# Fitting a minibinder to a YegP family protein

A tyrosine stood on one strand of this target, a YegP family protein from Bacteroidota, with an arginine and a methionine nearby. Against it lay a 66-residue helical minibinder, which a script altered by one or two substitutions at a time. Every structure and every effect on binding below was computed, and none was measured.

Target: MSTNTSLKCKFEVFRSTVNNQFYFRLRAENSEPIFSSEGYIRKSDCLSGVTSVRKHATQEQYYNRLGQAANLYFTLEASNGEPLGRSEMYTTLAAREIGIASVKANAPLAPIVDLTVVNA

Starting binder: RNLLMLSEDDFDTLLSIYLIKIDRAHRKIGSASSPGERRRYQRIQARLFREYHELKAAQALARALQ

The two are predicted to dock like this:
């Protein structure tokens, strides 16, 4: 079986050294971070956020298209209106739509790489 | 600023924080209670866009120097 981690989308869970909060990001196959979360005080809430993104990502109604001119982005909200995260910036409408399609396709199955685990 | 010393993960984290602040500013512009408050958040968001793009440019430069 050939699997190449450089070709797979993944969620990364990490802790910011700036504010000590937990975040996740979704990386596309090209390793670009196409979607990033809010900050979470507890790691367990961050992991629940990944689960929520997986649940909501396939459903168009939870996406909000935002920005104007060359500063375009989108957000994903949970069914209760809670923000789950936002995309990187796009310069064209077409690029933003490709980004939405990428999150829809990859978020439900992308594995979690937990960068907070001490591996001594 | 010594932006060229940042790791890829550090760049990605800082960029994510800017995106959070940009979206917050957008929401505050939409809910502003006065023209003065709206203009204040518009100026804040404009600064955040500039800083975001500067950080993206620094990231691109750091990648090119590898």
């Amino acid at each position: 079986m050939s699997t190449n981690t450089s070709l797979k989308c993944k969620f990364e869970v990490f802790r910011s050294t700036v504010n000590n909060q937990f975040y996740f990001r979704l990386r596309a196959e090209n390793s670009e971070p196409i979607f990033s979360s809010e900050g979470y005080i507890r790691k367990s809430d961050c992991l629940s956020g990944v689960t929520s993104v997986r649940k909501h990502a396939t459903q168009e109604q939870y996406y909000n298209r935002l920005g104007q001119a060359a500063n375009l982005y989108f957000t994903l909200e949970a069914s209760n209106g809670e923000p789950l995260g936002r995309s990187e910036m796009y310069t064209t409408l077409a690029a933003r739509e490709i980004g939405i399609a990428s999150v829809k396709a990859n978020a439900p199955l992308a594995p979690i790489v937990d960068l907070t685990v001490v591996n001594a | 600023r010594n932006l060229l010393m940042l790791s890829e993960d550090d760049f990605d984290t800082l960029l994510s924080i800017y995106l959070i602040k940009i979206d917050r500013a957008h929401r505050k512009i939409g809910s502003a209670s006065s023209p003065g408050e709206r203009r204040r958040y518009q100026r804040i968001q404009a600064r955040l866009f500039r800083e975001y793009h500067e950080l993206k440019a620094a990231q691109a430069l750091a990648r090119a120097l590898q």

The binder's first helix made most of the contacts, running from the target's Arg25 and Arg27 past Arg86 and Met89 to Tyr73 and Leu66. Each mutant was built on the current lead, initially this starting design.

Mutant 1. Looking at phenylalanine 49 to histidine with tyrosine 52 to isoleucine, the predicted binding verdict was unfavorable. Both original rings, on the second helix, had rested on the target's Met89, with Phe49 also against Asn71. Less nonpolar cover for the methionine may have hurt, but the mutant could not be placed reliably.

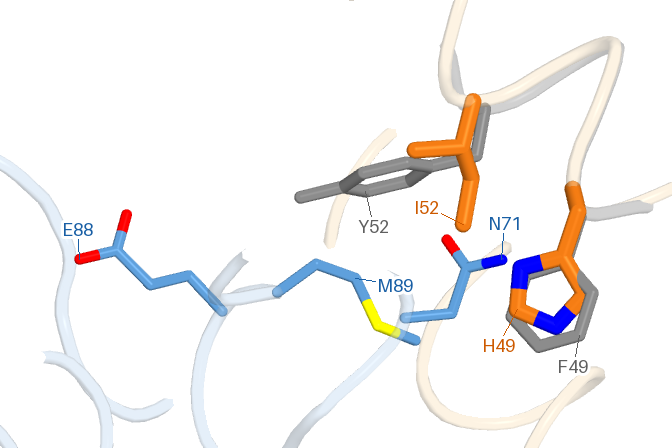
Phenylalanine 49 to histidine and tyrosine 52 to isoleucine, overlaid on the earlier pose near the target's Asn71, Glu88 and Met89, with old side chains gray, new ones orange and target residues blue. These views use one predicted model apiece and draw its polar contacts as dashes; the text goes by what most predictions agree on, which may be fewer bonds.

Mutant 2. Under isoleucine 20 to valine and histidine 26 to phenylalanine, modelled binding was better. Val20 kept the contact with the target's Arg86 and added Glu38, while Phe26 gave the target's Leu66 a greasier partner. The binder's Glu8 also took over the salt bridge to the target's Arg27 from Asp9 and Asp12. Neither substitution could be credited alone, and the pair became the current lead.

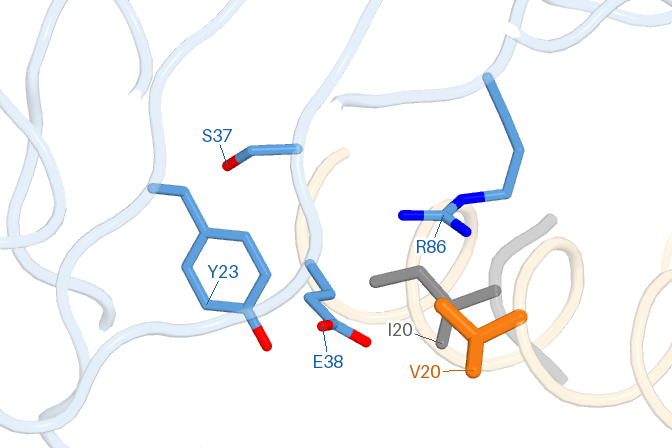
Isoleucine 20 to valine, near the target's Glu38 and Arg86.

Mutant 3. The mutant with aspartate 12 to glycine and aspartate 23 to glutamine was expected to bind far less avidly than the current lead. Asp12 had paired with the target's Arg25, and Asp23 had hydrogen-bonded to its Tyr73. No trustworthy pose emerged, though losing two acids and putting flexible glycine in a helix were plausible causes.

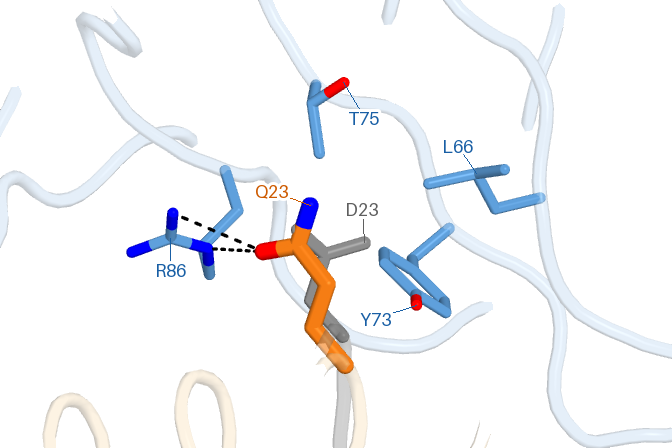
Aspartate 23 to glutamine, near the target's Tyr73 and Arg86.

Mutant 4. All told, the variant with aspartate 23 to glycine and arginine 27 to lysine was predicted to bind much more weakly. Glycine lost the hydrogen bond to the target's Tyr73 and only grazed the ring. Lysine failed to keep the arginine's salt bridge to the target's Glu77, so two neighboring polar links went at once.

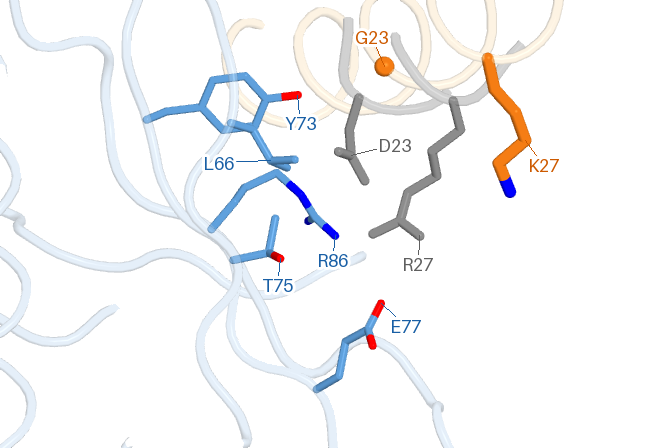
Aspartate 23 to glycine and arginine 27 to lysine, near the target's Tyr73 and Glu77.

Mutant 5. In terms of predicted binding, aspartate 9 to tryptophan with phenylalanine 26 to isoleucine made the binder far inferior to the current lead. Trp9 lay against the target's Phe14 and Leu115 but gave up the salt bridge to Arg25. Ile26 touched the target's Tyr73 instead of Leu66. The new nonpolar contacts apparently could not replace the old interactions.

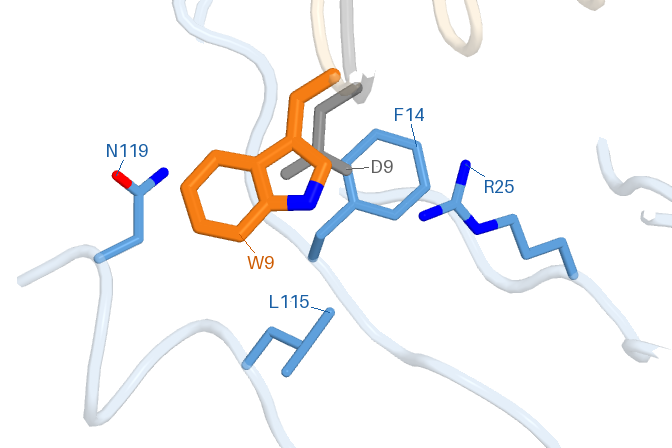
Aspartate 9 to tryptophan, near the target's Phe14, Arg25 and Leu115.

Mutant 6. For leucine 14 to glutamate, the computed verdict on binding was unfavorable. The leucine had only brushed the target's Val18, and glutamate found no lasting partner. The binder shifted, breaking the salt bridges from its Glu8 and Asp9. Perhaps a charge was unwelcome beside the valine, though so faint a contact explained little.

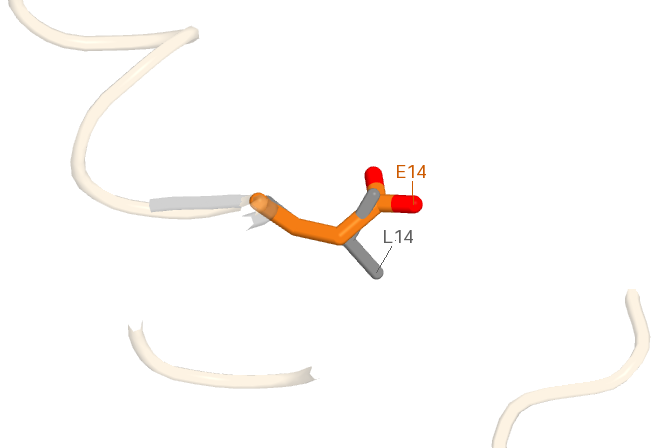
Leucine 14 to glutamate, with the old binder overlaid on the new pose and no target residue close enough to draw.

Mutant 7. With leucine 19 to methionine, predicted binding improved. Leucine had been resting on the target's Met89, whereas methionine spanned Tyr73, Arg86 and Met89. A long, flexible, unbranched side chain probably fitted better among the ring, the arginine's stalk and the other methionine. This became the current lead.

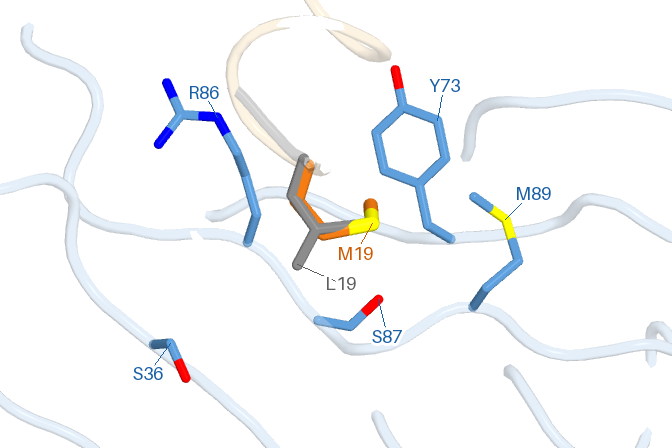
Leucine 19 to methionine, near the target's Tyr73, Arg86 and Met89.

Mutant 8. The arginine 63 to lysine mutant was expected to bind about as well as the current lead. Lysine preserved the second helix's salt bridge to the target's Glu32, suggesting that either positive side chain would serve. The lead kept its arginine.

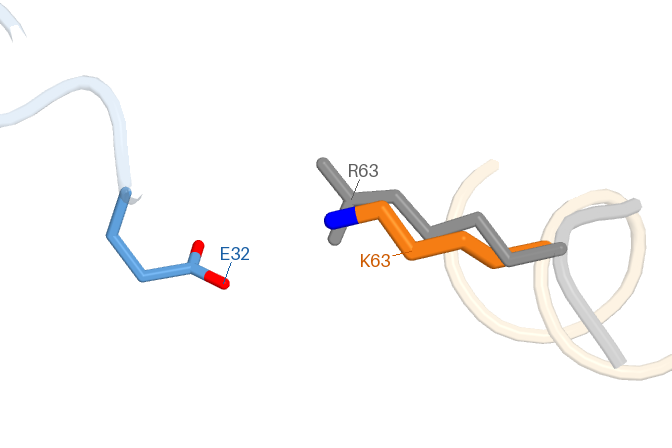
Arginine 63 to lysine, beside the target's Glu32.

Mutant 9. Overall, the variant with leucine 14 to valine and methionine 19 to glutamine bound far more weakly in the model. The binder adopted a different pose, with Val14 against the target's Phe14 and Tyr23. Gln19 traded methionine's three-way packing for a hydrogen bond to the target's Arg86, probably a poor exchange, although the valine may have contributed.

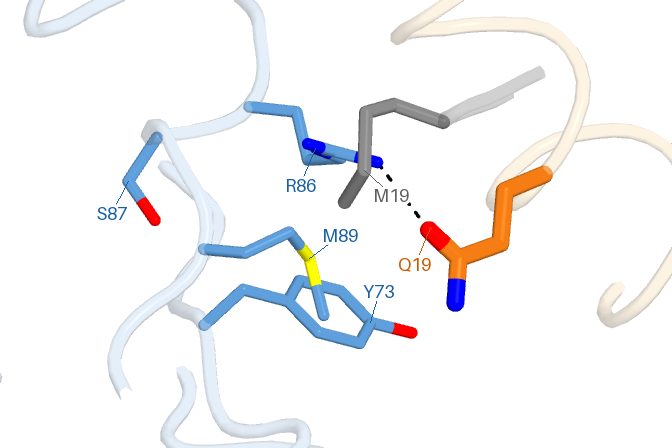
Methionine 19 to glutamine, near the target's Tyr73, Arg86 and Met89.

Mutant 10. As for binding, aspartate 23 to serine with phenylalanine 26 to serine was predicted to leave the binder on par with the current lead. Position 23 lost its salt bridge to the target's Arg86 and its hydrogen bond to Tyr73. Ser26, however, bonded to that tyrosine in place of phenylalanine's contact with the target's Gly67, which may have compensated. Neither serine was kept.

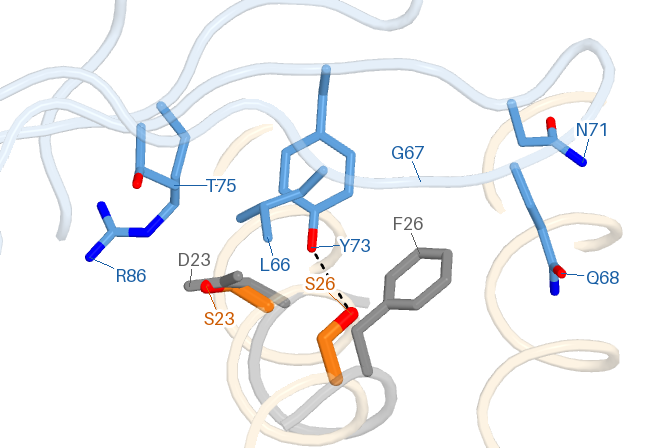
Aspartate 23 and phenylalanine 26 to serine, near the target's Gly67, Tyr73 and Arg86.

Mutant 11. Looking at glutamate 8 to aspartate, the predicted effect on binding was unfavorable. The charge was unchanged, but the side chain, one carbon shorter, no longer held the target's Arg27. The binder's Asp12 picked up that arginine, apparently without making up the loss.

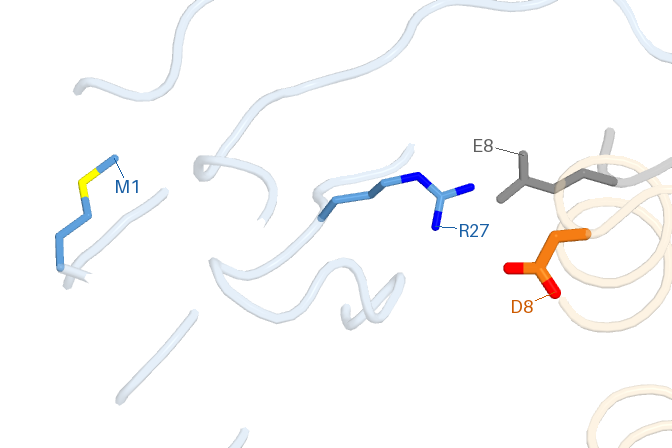
Glutamate 8 to aspartate, near the target's Met1 and Arg27.

Mutant 12. Under phenylalanine 26 to methionine and lysine 56 to isoleucine, modelled binding was much worse. Phe26 had lain against the target's Gly67, and Lys56 had paired with its Glu88. In the mutant's different pose, neither replacement held a steady contact. Either the lost ring or the lost charge could have been responsible.

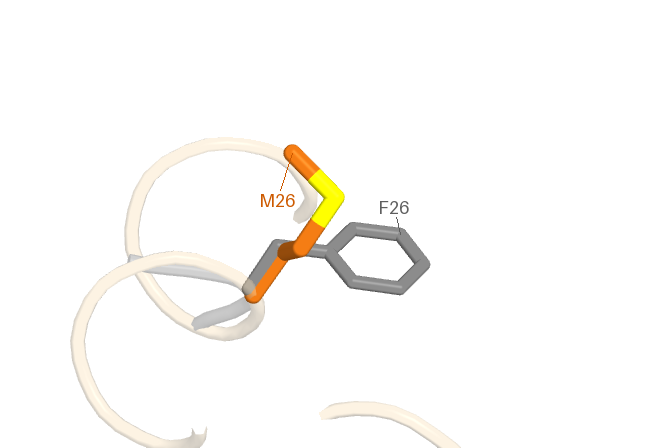
Phenylalanine 26 to methionine, with the old binder overlaid on the new pose and no target residue within drawing range.

Mutant 13. The mutant with aspartate 9 to glutamate and methionine 19 to tyrosine was expected to bind far less avidly than the current lead. No dependable pose was found. A longer acid may have fitted badly by the target's Phe14 and Arg25, or a rigid ring may have crowded its Tyr73, Arg86 and Met89.

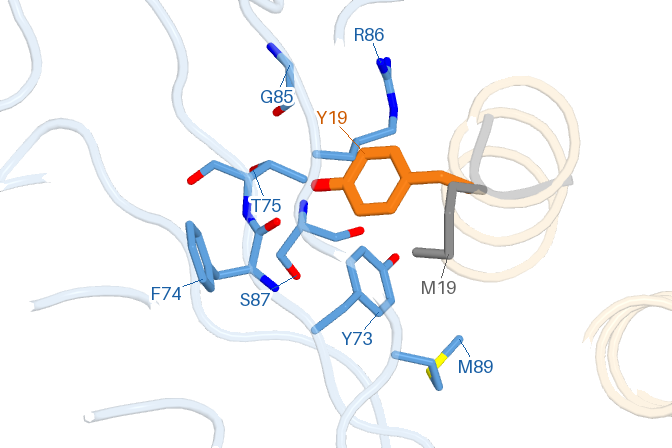
Methionine 19 to tyrosine, overlaid on the earlier pose near the target's Tyr73, Arg86 and Met89.

Mutant 14. All told, the variant with aspartate 10 to phenylalanine and arginine 27 to lysine was predicted to bind much as before, and was not kept. Phe10 still touched the target's Val18 but lost the hydrogen bond to Thr17, and Lys27 scarcely reached the target's Glu77. Tolerance of lysine here pointed to the glycine as the likelier problem in mutant 4.

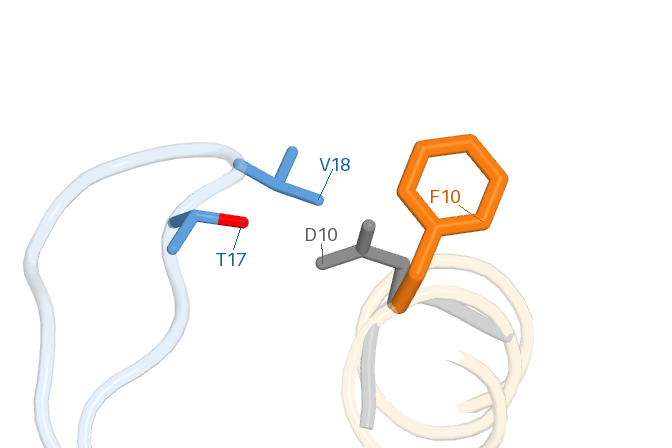
Aspartate 10 to phenylalanine, beside the target's Thr17 and Val18.

Mutant 15. In predicted binding, aspartate 9 to tyrosine with threonine 13 to leucine left the binder far behind the current lead. Asp9 had held the target's Arg25, while Thr13 had nestled against its Ser16, Val18 and Tyr23. The pose shifted and both larger replacements lost steady contact, suggesting little room for bulk on this face.

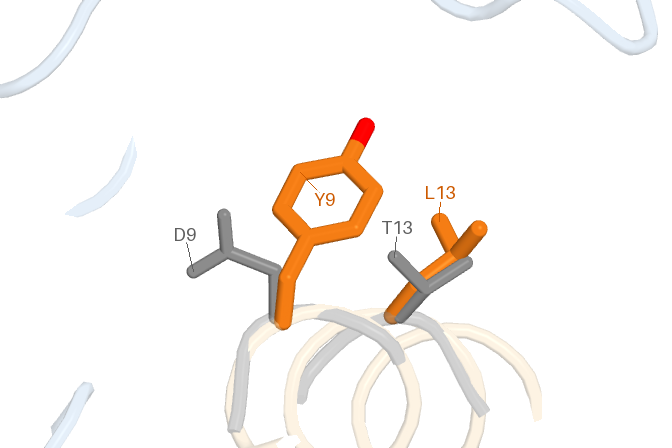
Threonine 13 to leucine and aspartate 9 to tyrosine, with the old binder overlaid on the new pose and no target residue near enough to show.

Mutant 16. For methionine 19 to phenylalanine with arginine 27 to methionine, the computed binding verdict was strongly unfavorable. Phe19 kept methionine's partners and added the target's Glu88, but the binder's Val20, Ile22 and Asp23 each lost a contact, as though the ring had propped the helix away. Uncharged Met27 also forfeited the bridge to the target's Glu77, so the blame could not be divided.

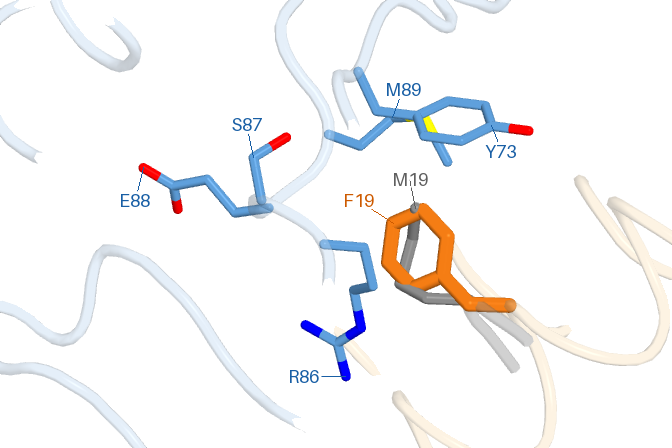
Methionine 19 to phenylalanine, near the target's Tyr73, Arg86, Glu88 and Met89.

Mutant 17. Under threonine 13 to alanine and phenylalanine 49 to leucine, predicted binding was better. Ala13 retained only the target's Tyr23, and Leu49 kept the target's Asn71 but left Met89. Meanwhile the binder's Asp10 gained hydrogen bonds to the target's Ser16 and the backbone of Thr17. The smaller alanine may have let it settle there, though neither substitution was tested alone. Both entered the current lead.

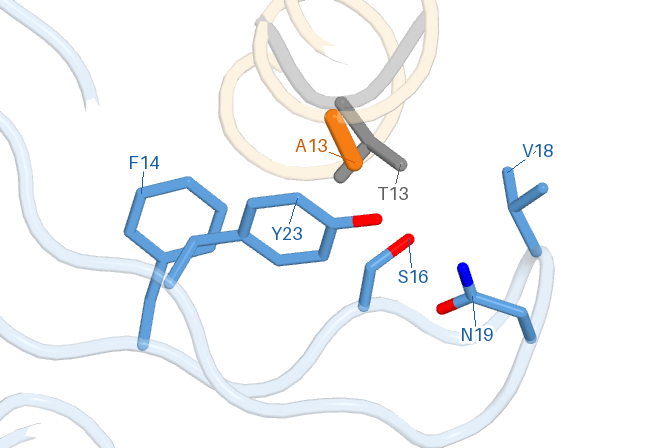
Threonine 13 to alanine, near the target's Ser16, Val18 and Tyr23.

Mutant 18. The aspartate 23 to lysine mutant was expected to bind far less avidly than the current lead. Aspartate had linked the target's Tyr73 and Arg86. Lysine turned instead to Glu77 and Leu66, and the binder's Phe26 lost its hold on the target's Leu66 and Gly67. A long, positive side chain was probably ill suited to a spot beside an arginine.

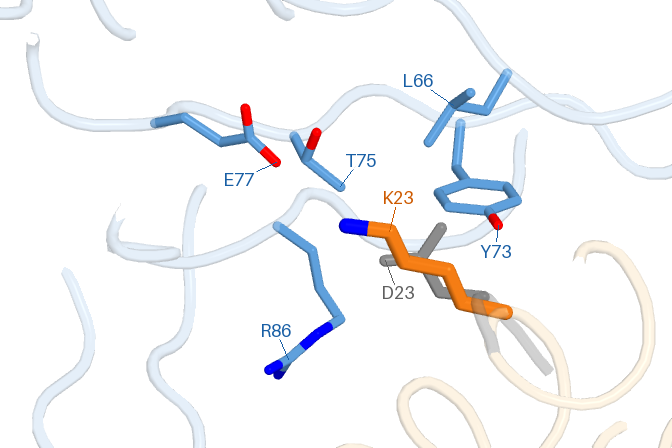
Aspartate 23 to lysine, near the target's Leu66, Tyr73, Glu77 and Arg86.

The best design was mutant 17, carrying Ala13, Met19, Val20, Phe26 and Leu49. It had a confidently modelled interface and was predicted to bind far better than the starting binder.

Final binder: RNLLMLSEDDFDALLSIYMVKIDRAFRKIGSASSPGERRRYQRIQARLLREYHELKAAQALARALQ

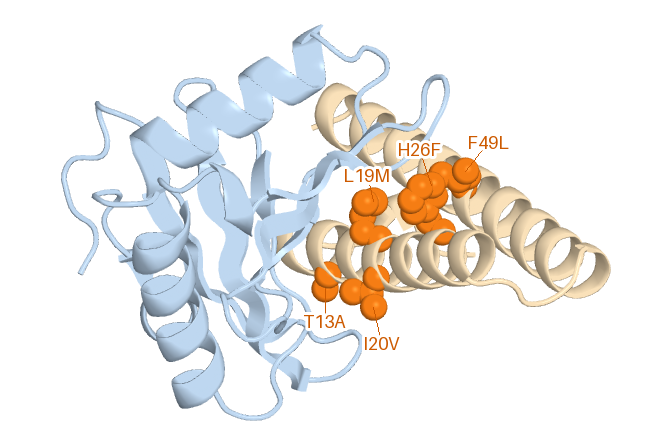
The whole final complex, with the target pale blue, the binder pale orange and the side chains that differ from the start as orange spheres.

The predictions favored a first helix with acids at its start and close nonpolar packing in its middle. The clearest preferences, from single substitutions, were a flexible methionine at binder position 19 against the target's Tyr73, Arg86 and Met89, a glutamate at 8 long enough to reach the target's Arg27, and aspartate over lysine at 23. The target's Tyr73 seemed to want a hydrogen bond, supplied by Asp23 or, in the double serine mutant, by Ser26.

Paired substitutions gave softer support to binder Asp9 beside the target's Arg25, a small residue at 13, valine at 20 and phenylalanine at 26. On the second helix, leucine suited position 49, Tyr52 covered the target's Met89, and either arginine or lysine served at 63. The models argued against glutamate at binder position 14 and lysine at 23 and, less firmly, against glycine at 23, glutamine or rings at 19, and added bulk at 9 or 13.